A protein surface that mixes greasy side chains with polar ones poses an awkward problem: a binder has to cover the hydrocarbon without cutting polar groups off from their hydrogen-bond partners. This site on subunit IIA of a Marinococcus PTS sugar transporter is such a surface, with leucines lying among histidines, glutamines and an arginine.

The target sequence: MKFLPEEMINVQHPVSSPEEAIRAAGDLLEKEKTISSSYIQAMVEAYISQGAYFVLAPGVAVPHARPQDGALESAISFVQLEEPVVFGHSTNDPVTLVFGLSAASNDEHLHILQKLTMLLNDPSTIEHMKKAQNVEDIKKIIQRSGMKK

The starting antibody Fv: VH: DVQLQESGPSLVKPSQTLSLTCSVTGDLLTGGEWSWIRKFPGNRLEYMGFVELEYFAFYNPSLKSRISITRDTSKNQYYLDLNSVTTEDTATYYCANTDVGYWGQGTLVTVSA VL: DIVLTQSPATLSVTPGNSVSLSCRASQSKTNRRHWYQQKSHESPRLLIKYVKNRASGIPSRFSGSGSGTDFTLSINSVETEDFGMYFCQQRLMLLTTFGGGTKLEIK

Predicted complex (target, then binder):
Amino acid sequence: MKFLPEEMINVQHPVSSPEEAIRAAGDLLEKEKTISSSYIQAMVEAYISQGAYFVLAPGVAVPHARPQDGALESAISFVQLEEPVVFGHSTNDPVTLVFGLSAASNDEHLHILQKLTMLLNDPSTIEHMKKAQNVEDIKKIIQRSGMKK
Amino acid sequence: DVQLQESGPSLVKPSQTLSLTCSVTGDLLTGGEWSWIRKFPGNRLEYMGFVELEYFAFYNPSLKSRISITRDTSKNQYYLDLNSVTTEDTATYYCANTDVGYWGQGTLVTVSA
Amino acid sequence: DIVLTQSPATLSVTPGNSVSLSCRASQSKTNRRHWYQQKSHESPRLLIKYVKNRASGIPSRFSGSGSGTDFTLSINSVETEDFGMYFCQQRLMLLTTFGGGTKLEIK
């Protein structure tokens, strides 16, 4: 499991659409070989067909797809968007923080999502991540949260 | 208007699995948070978890080893399975979409030998 | 973990008087804080969402306020139909927590 390793963090990343934001998070997962390219396409298609259902908290999106869509290893990537993006969620827009989620099975999916929820359970963590200027700021936030690997 | 209706057994024996169904009418099950909540004797509420899509669910950590929430979009239903029940699981069970404020009527489930 | 502490556990009031119900979160600051009313043999009813916004159809005698870890439900001039249980709720990311409840009863 690869939970927010430095190689899977981008800060102040420019995008012009929700699809580009999803792909940016997916590209980090694919670069580290935790998903195939078909998984990225599945995430984008889920957004198109189901809307912004994965915008789970104010400013926070967690794009994901099924293990069989091309998940190779459980992982969380992170993209802080340079500018907020409107995904179309009724209450949680606009989005600044995008966490790409991969899980090799449904049981692993539950586990990795619980870890992400524990990290983000303090709203000050979300606010600090929104204001981060570089990867080192994100690393300090993760370290202060006491997350175990 | 959206309506949620719980159905299932009112009496379950200890060590068995409690299985409940929520039927949704007036809207389709889409992406979103389709939840189960229970109310214990003494009026304590506990959020049990939700299902978003057939493969995406979140559970209260206190229940994660015993709980499964699933859905069948073709029937416009979602389900609760709670394994290995004890008398401590006696409660009124509600299905709900709390973001919009929709709740079912609730169904009392008694766990007793 | 987040605990919501409601106080008092029971509040006895004469109709026409005003009351305040308190909810305190053990940690974290969020505006995803709601109040529910539940009368005997009924489902919970949403009263206040996002700390201070009345839900549709809720009388103006109900109001919410709060900052930091503390939030309050106020009922101005309690009516006989208001007696019952009141629950606060907080949601943080995906984790939803309810308070232990306050019973509002006739004095």
């Amino acid at each position: 499991m690869k939970f927010l390793p430095e190689e899977m963090i981008n800060v102040q990343h420019p995008v012009s659409s929700p699809e580009e934001a999803i792909r940016a998070a997916g590209d980090l997962l694919e670069k580290e070989k935790t998903i195939s390219s078909s998984y990225i396409q599945a995430m984008v298609e889920a957004y198109i067909s189901q809307g912004a259902y994965f915008v789970l908290a104010p400013g926070v999106a967690v794009p994901h797809a099924r293990p069989q869509d091309g998940a190779l290893e459980s992982a969380i990537s992170f993209v802080q968007l340079e500018e907020p993006v409107v995904f179309g969620h009724s209450t949680n827009d606009p989005v600044t923080l995008v966490f790409g989620l991969s899980a090799a099975s449904n049981d692993e999916h539950l586990h990795i999502l619980q870890k992400l929820t524990m990290l983000l359970n303090d709203p000050s963590t979300i606010e600090h991540m929104k204001k981060a200027q570089n990867v080192e700021d994100i690393k300090k936030i993760i370290q202060r949260s006491g997350m175990k690997k | 208007d959206v309506q949620l209706q719980e159905s299932g057994p009112s009496l379950v024996k200890p060590s068995q699995t409690l299985s409940l169904t929520c039927s949704v009418t007036g809207d389709l099950l889409t992406g979103g948070e389709w939840s189960w909540i229970r109310k214990f004797p003494g009026n304590r509420l506990e959020y049990m978890g939700f299902v978003e899509l057939e493969y995406f669910a979140f559970y209260n950590p206190s229940l994660k080893s015993r709980i499964s929430i699933t859905r069948d979009t073709s029937k416009n239903q979602y389900y609760l399975d709670l394994n290995s029940v004890t008398t401590e699981d006696t409660a009124t069970y509600y299905c709900a979409n709390t973001d919009v404020g929709y709740w079912g009527q609730g169904t009392l489930v008694t766990v007793s030998a | 973990d987040i605990v919501l502490t409601q106080s008092p556990a029971t509040l006895s009031v004469t109709p026409g008087n005003s009351v305040s119900l308190s909810c305190r979160a053990s940690q974290s600051k969020t505006n995803r804080r709601h109040w529910y009313q539940q009368k005997s043999h009924e489902s919970p009813r949403l009263l206040i969402k996002y700390v201070k916004n009345r839900a549709s159809g809720i009388p103006s005698r109900f109001s919410g306020s709060g900052s930091g870890t503390d939030f309050t439900l106020s009922i101005n001039s309690v009516e006989t139909e208001d007696f019952g249980m009141y629950f606060c709720q907080q949601r943080l990311m995906l984790l939803t927590t309810f308070g232990g409840g306050t019973k509002l009863e006739i004095k």

Binder residues are marked HC (heavy chain) or LC (light chain), and unmarked residues are the target's. Numbering runs sequentially along each chain rather than following an antibody scheme. Every structure and outcome here is a computed best guess, and none has been measured. Each candidate is built on the parent, the best design so far.

## Candidate 1: LC K29→R/R91→L/L94→F

LC L94 rests on L56 and L113, while LC K29 grazes P123 and LC R91 grazes L56. For this variant, predicted affinity falls sharply relative to the parent. No reliable pose emerges, and the three edits cannot be judged separately.

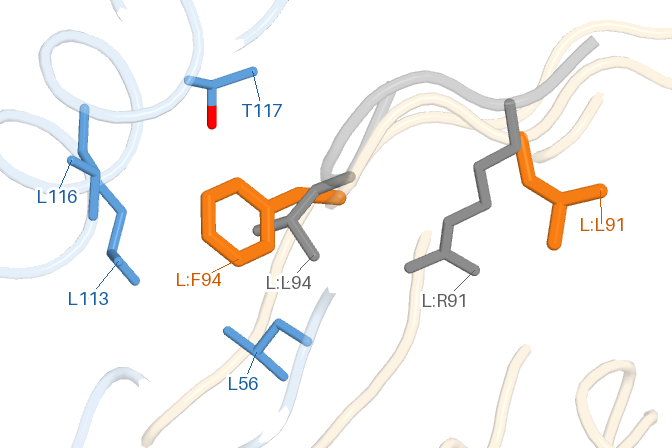
LC L94→F/R91→L near L56, L113, L116 and T117, with old side chains gray, new ones orange and target residues blue. The close-ups each come from a single predicted structure, whose polar contacts are dashed; only those that persist from model to model count as bonds in the text.

## Candidate 2: HC Y55→V

HC Y55, in CDR-H2, lies against A65 and R66. With valine there, binding is expected to be greatly reduced. The binder has no convincing placement; perhaps a side chain that branches next to the backbone suits this loop poorly.

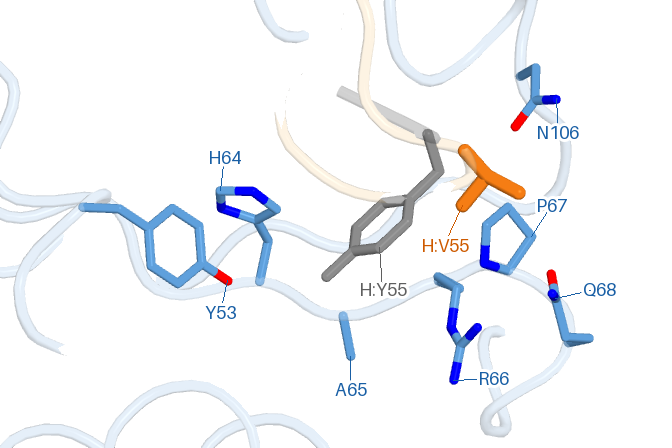
HC Y55→V beside H64, A65, R66 and P67.

## Candidate 3: HC Y55→W

The same tyrosine over A65 and R66 now becomes tryptophan. The prediction flags an affinity gain, and this becomes the parent.

HC W55 keeps both contacts, adds H64, P67 and H109, and makes a backbone hydrogen bond to N106. Its reach may help in this pose, though the whole binder shifts too, bringing HC F56 and HC F58 onto L110.

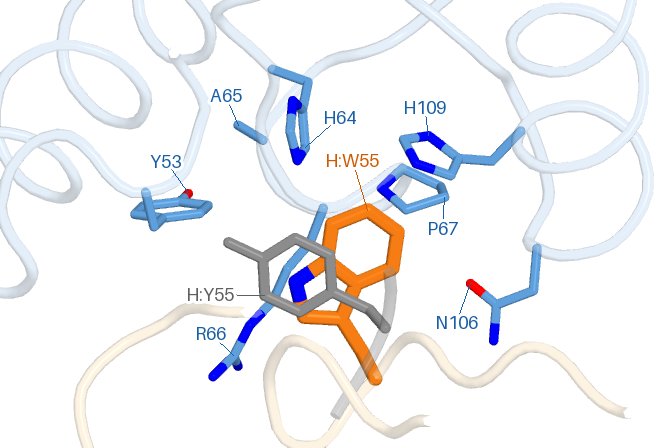
HC Y55→W among H64, A65, R66, P67, N106 and H109.

## Candidate 4: HC G32→V

HC G32, in CDR-H1, only brushes Y53. With valine in place, modelled binding is weaker than the parent's.

The valine finds no lasting contact, the pose moves, and neighbouring HC T30 and HC G31 lose their hold on Q50. The loop may need glycine's small size or flexibility.

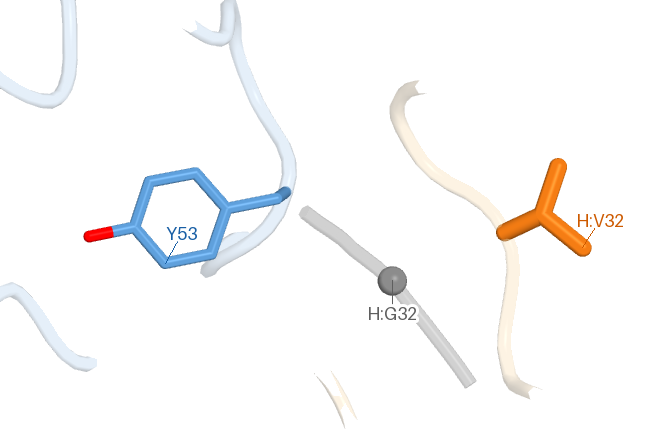
HC G32→V next to Y53.

## Candidate 5: HC W55→I and LC T30→V/K49→Q

HC W55 covers H64 through P67 and H109, LC T30 meets N121, and framework residue LC K49 skims T91. Predicted affinity drops steeply for this combination.

There is no dependable pose. Isoleucine branches as valine does, making HC I55 a suspect, but either LC edit could contribute.

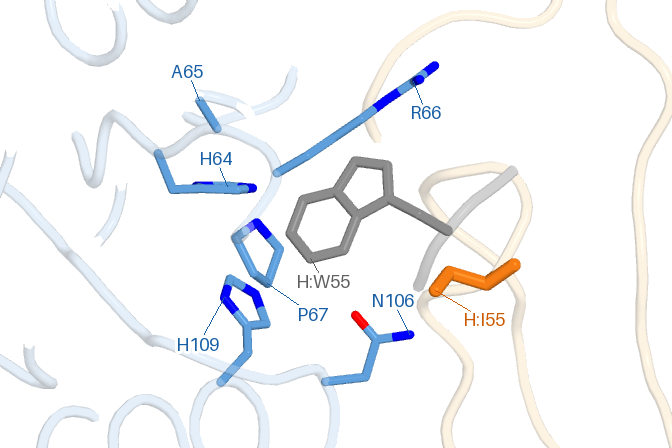
HC W55→I, laid onto the parent's pose, near H64, A65, R66, P67 and H109.

## Candidate 6: HC L53→Y

HC L53 sits against Q50 and Y53. With tyrosine substituted, computed binding is much reduced.

The new ring touches the same pair, but the binder shifts. HC E54 gains a salt bridge to R66, while HC D99 loses its hydrogen bond to H89 and HC F56 leaves L110. The ring may be too bulky for the parent's arrangement, though the contacts do not explain so large a loss.

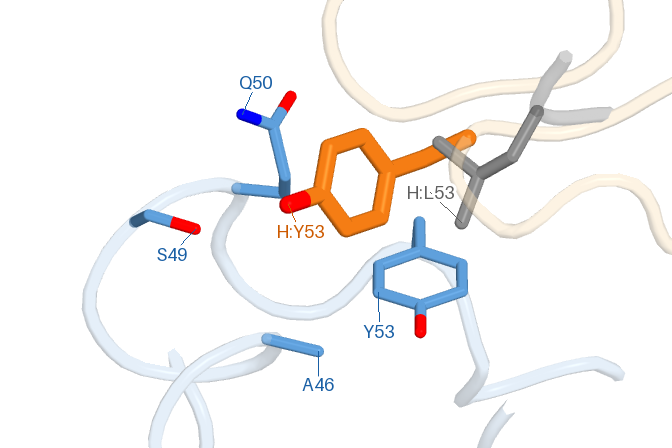
HC L53→Y beside A46, S49, Q50 and Y53.

## Candidate 7: HC F58→T

HC F58 leans on L110, on a target helix. The prediction flags a large affinity loss. No trustworthy pose results; a small, polar threonine probably cannot replace the ring's cover of that leucine.

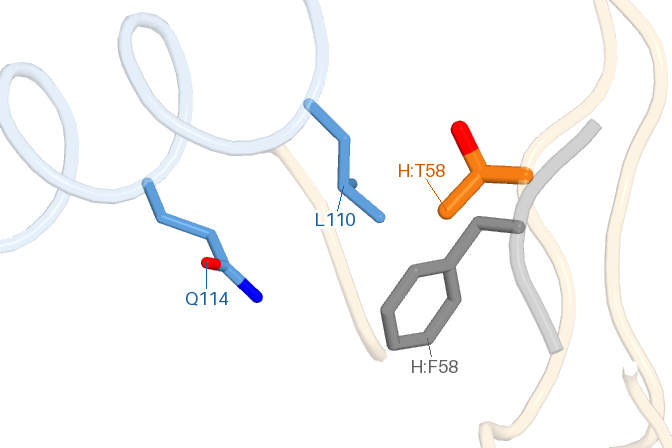
HC F58→T near L110 and Q114.

## Candidate 8: LC M93→F

In the parent, LC M93 of CDR-L3 touches M118. With phenylalanine in place, predicted binding is far stronger, and the edit is kept.

The ring settles among V62, L116, T117 and L120, a largely hydrophobic patch that plausibly suits a rigid, nonpolar group. The pose also adjusts, so HC F58 meets L113 and HC A57 makes a backbone hydrogen bond to H109.

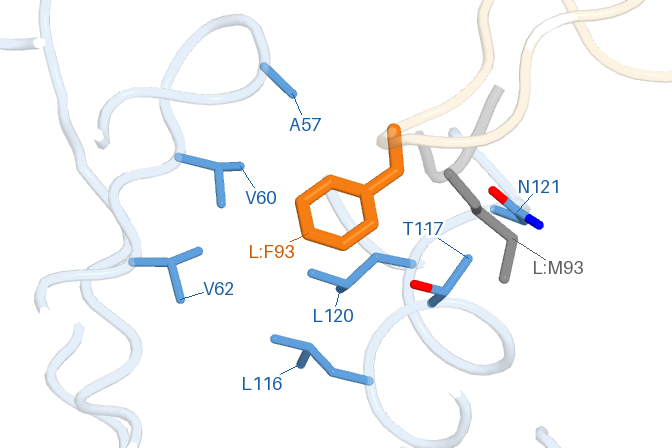
LC M93→F, with the old binder laid onto the new pose, among V62, L116, T117 and L120.

## Candidate 9: HC W55→D

HC W55 now lies along A65, R66 and P67. For the aspartate variant, predicted affinity stays level, and the parent stands.

HC D55 touches only R66. Its negative charge near that arginine may offset the lost packing, so a large ring appears optional in this parent.

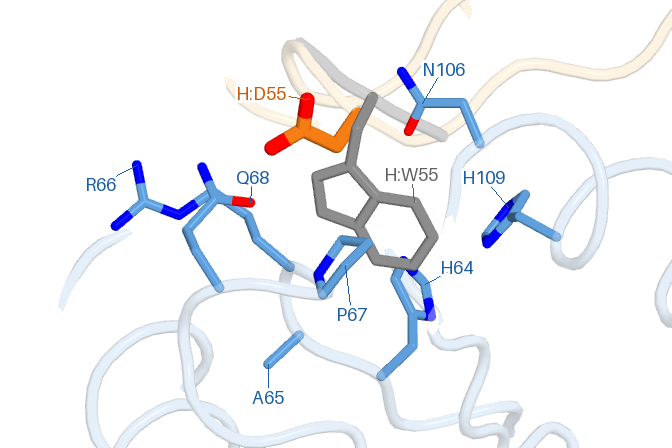
HC W55→D beside A65, R66 and P67.

## Candidate 10: HC F56→Y/Y59→F and LC F93→Y

HC F56 contacts L56, H64, H109 and L113; HC Y59 rests on L110; and LC F93 occupies the patch around L116. With these edits applied, expected binding is severely reduced.

The pose is too uncertain to read. Burying new hydroxyls at HC 56 and LC 93 could be costly, but no edit is isolated.

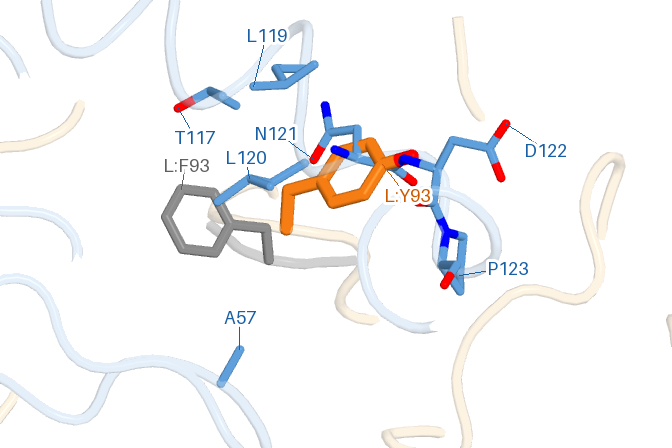
LC F93→Y, laid onto the parent's pose, near A57, T117, L120 and N121.

## Candidate 11: LC Y50→I

LC Y50, in CDR-L2, touches T91 and hydrogen-bonds to it. The prediction suggests little change in affinity, so the tyrosine stays. Isoleucine makes no stable target contact, which implies that the T91 interaction is worth little.

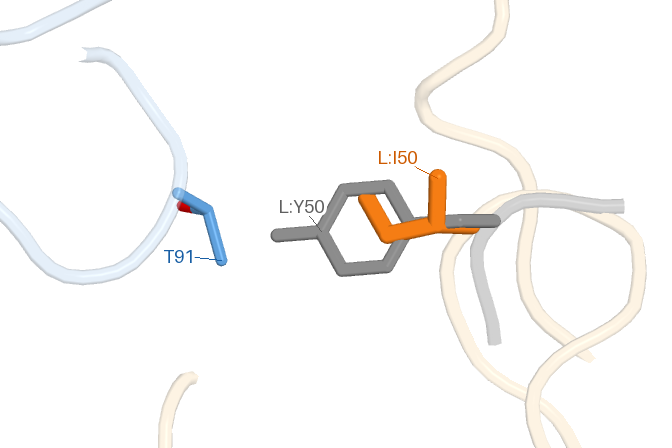
LC Y50→I near T91.

## Candidate 12: HC E52→L and LC K29→W/L95→T

HC E52 lies against Y53 and hydrogen-bonds to H64, LC K29 grazes P123, and LC L95 touches N121. With all three edits in place, modelled binding is stronger, and they carry forward together.

HC L52 trades the hydrogen bond for contact with L56 while keeping Y53. LC T95 hydrogen-bonds to N121, and LC W29 hardly reaches P123. Backbone hydrogen bonds also appear from HC Y59 to Q114 and from LC F93 to N121. Better matching of greasy and polar partners may explain the gain, but the credit belongs to the set.

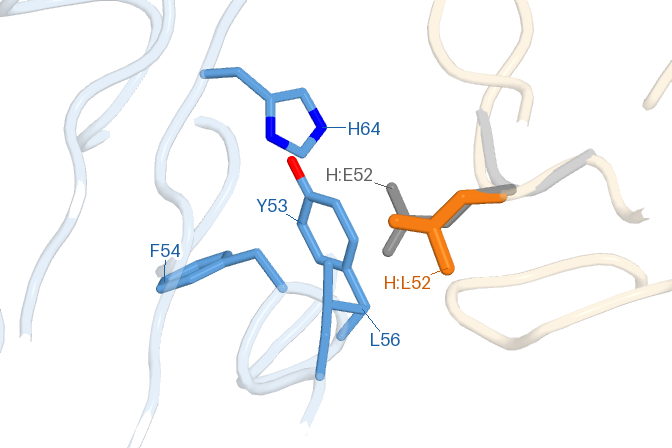
HC E52→L among Y53, F54, L56 and H64.

## Candidate 13: LC Y50→N

LC Y50 still rests on T91. For the asparagine variant, computed affinity holds steady, and the parent is retained. Like isoleucine, asparagine has no persistent contact, again suggesting a peripheral position.

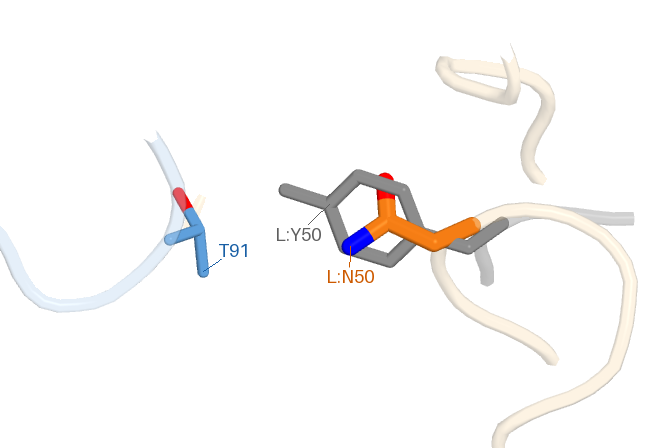
LC Y50→N near T91.

## Candidate 14: HC F56→H

HC F56 nestles between L56, H64, H109 and L113. With histidine there, binding is predicted to be reduced.

HC H56 gains a hydrogen bond to H64 but loses the other partners, and HC A57 loses its bond to H109. The new polar contact apparently cannot repay the lost packing.

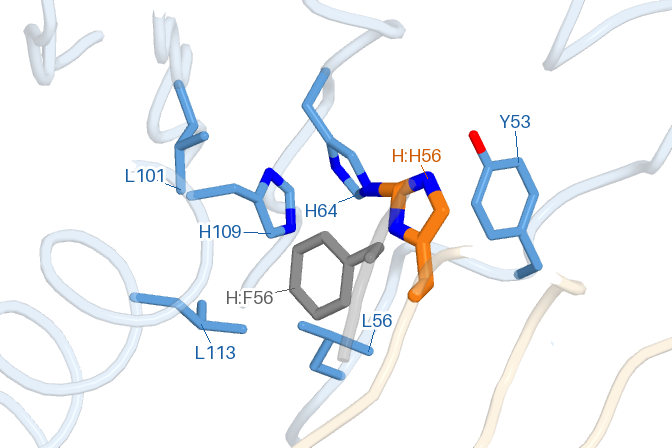
HC F56→H among L56, H64, H109 and L113.

## Candidate 15: HC L53→P

In this parent, HC L53 touches Y53. The prediction points to roughly unchanged affinity, so the leucine remains.

Proline meets Q50 and Y53 and makes a backbone hydrogen bond to H64. HC E54 gains a salt bridge to R66, but HC W55 lets go of H64 and A65. The gains and losses may cancel.

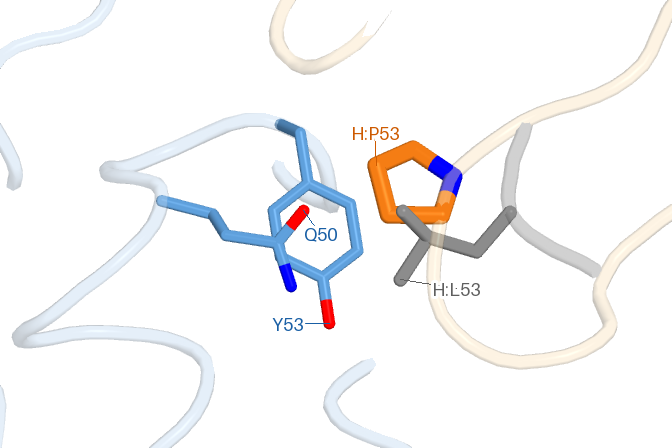
HC L53→P beside Q50 and Y53.

## Candidate 16: HC L52→I

HC L52 bridges Y53 and L56. With isoleucine in place, expected binding is about the same as the parent's, and the edit is not adopted. HC I52 keeps only Y53, suggesting that reaching L56 from here is dispensable.

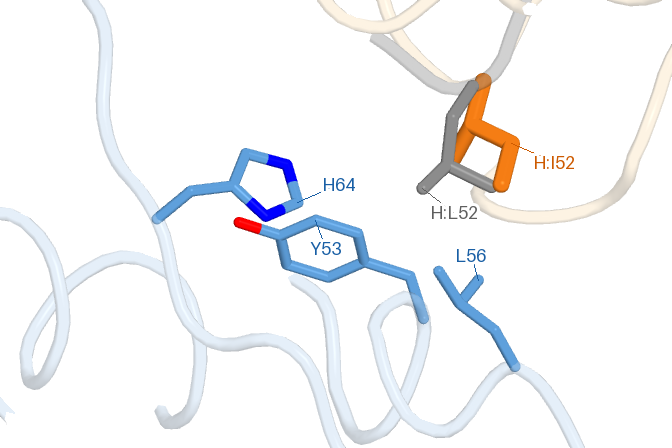
HC L52→I near Y53, L56 and H64.

## What this target wants

The best design is candidate 12, which carries HC E52→L/Y55→W and LC K29→W/M93→F/L95→T. It is predicted to bind far better than the start, with a confidently modelled interface.

Its sequence: VH: DVQLQESGPSLVKPSQTLSLTCSVTGDLLTGGEWSWIRKFPGNRLEYMGFVLLEWFAFYNPSLKSRISITRDTSKNQYYLDLNSVTTEDTATYYCANTDVGYWGQGTLVTVSA VL: DIVLTQSPATLSVTPGNSVSLSCRASQSWTNRRHWYQQKSHESPRLLIKYVKNRASGIPSRFSGSGSGTDFTLSINSVETEDFGMYFCQQRLFLTTTFGGGTKLEIK

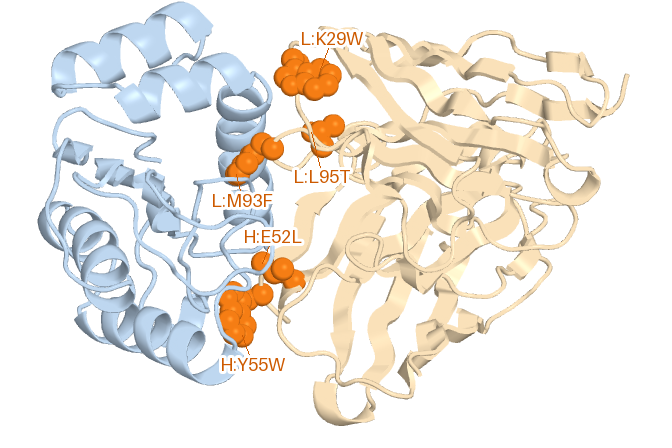
The whole final complex, with the target pale blue, the binder pale orange and side chains that differ from the start as orange spheres.

The predictions favor an interface carried by CDR-H2 and CDR-L3, built around nonpolar rings. LC F93 covers V62, L116 and L120, HC F56 sits between leucines and histidines, and HC F58 lies along the helix at L113. Beside them, the favored combination includes an aliphatic HC 52 against Y53 and a small hydrogen-bonding LC 95 at N121, though neither gain is isolated. HC 55 does well with tryptophan and tolerates aspartate near R66, HC 53 accepts leucine or proline, and LC 50 is permissive.

The predictions argue against β-branched residues at HC 55, valine for the glycine at HC 32, and tyrosine at HC 53. They also disfavor trading the central phenylalanines for more polar side chains, even when a new hydrogen bond is on offer.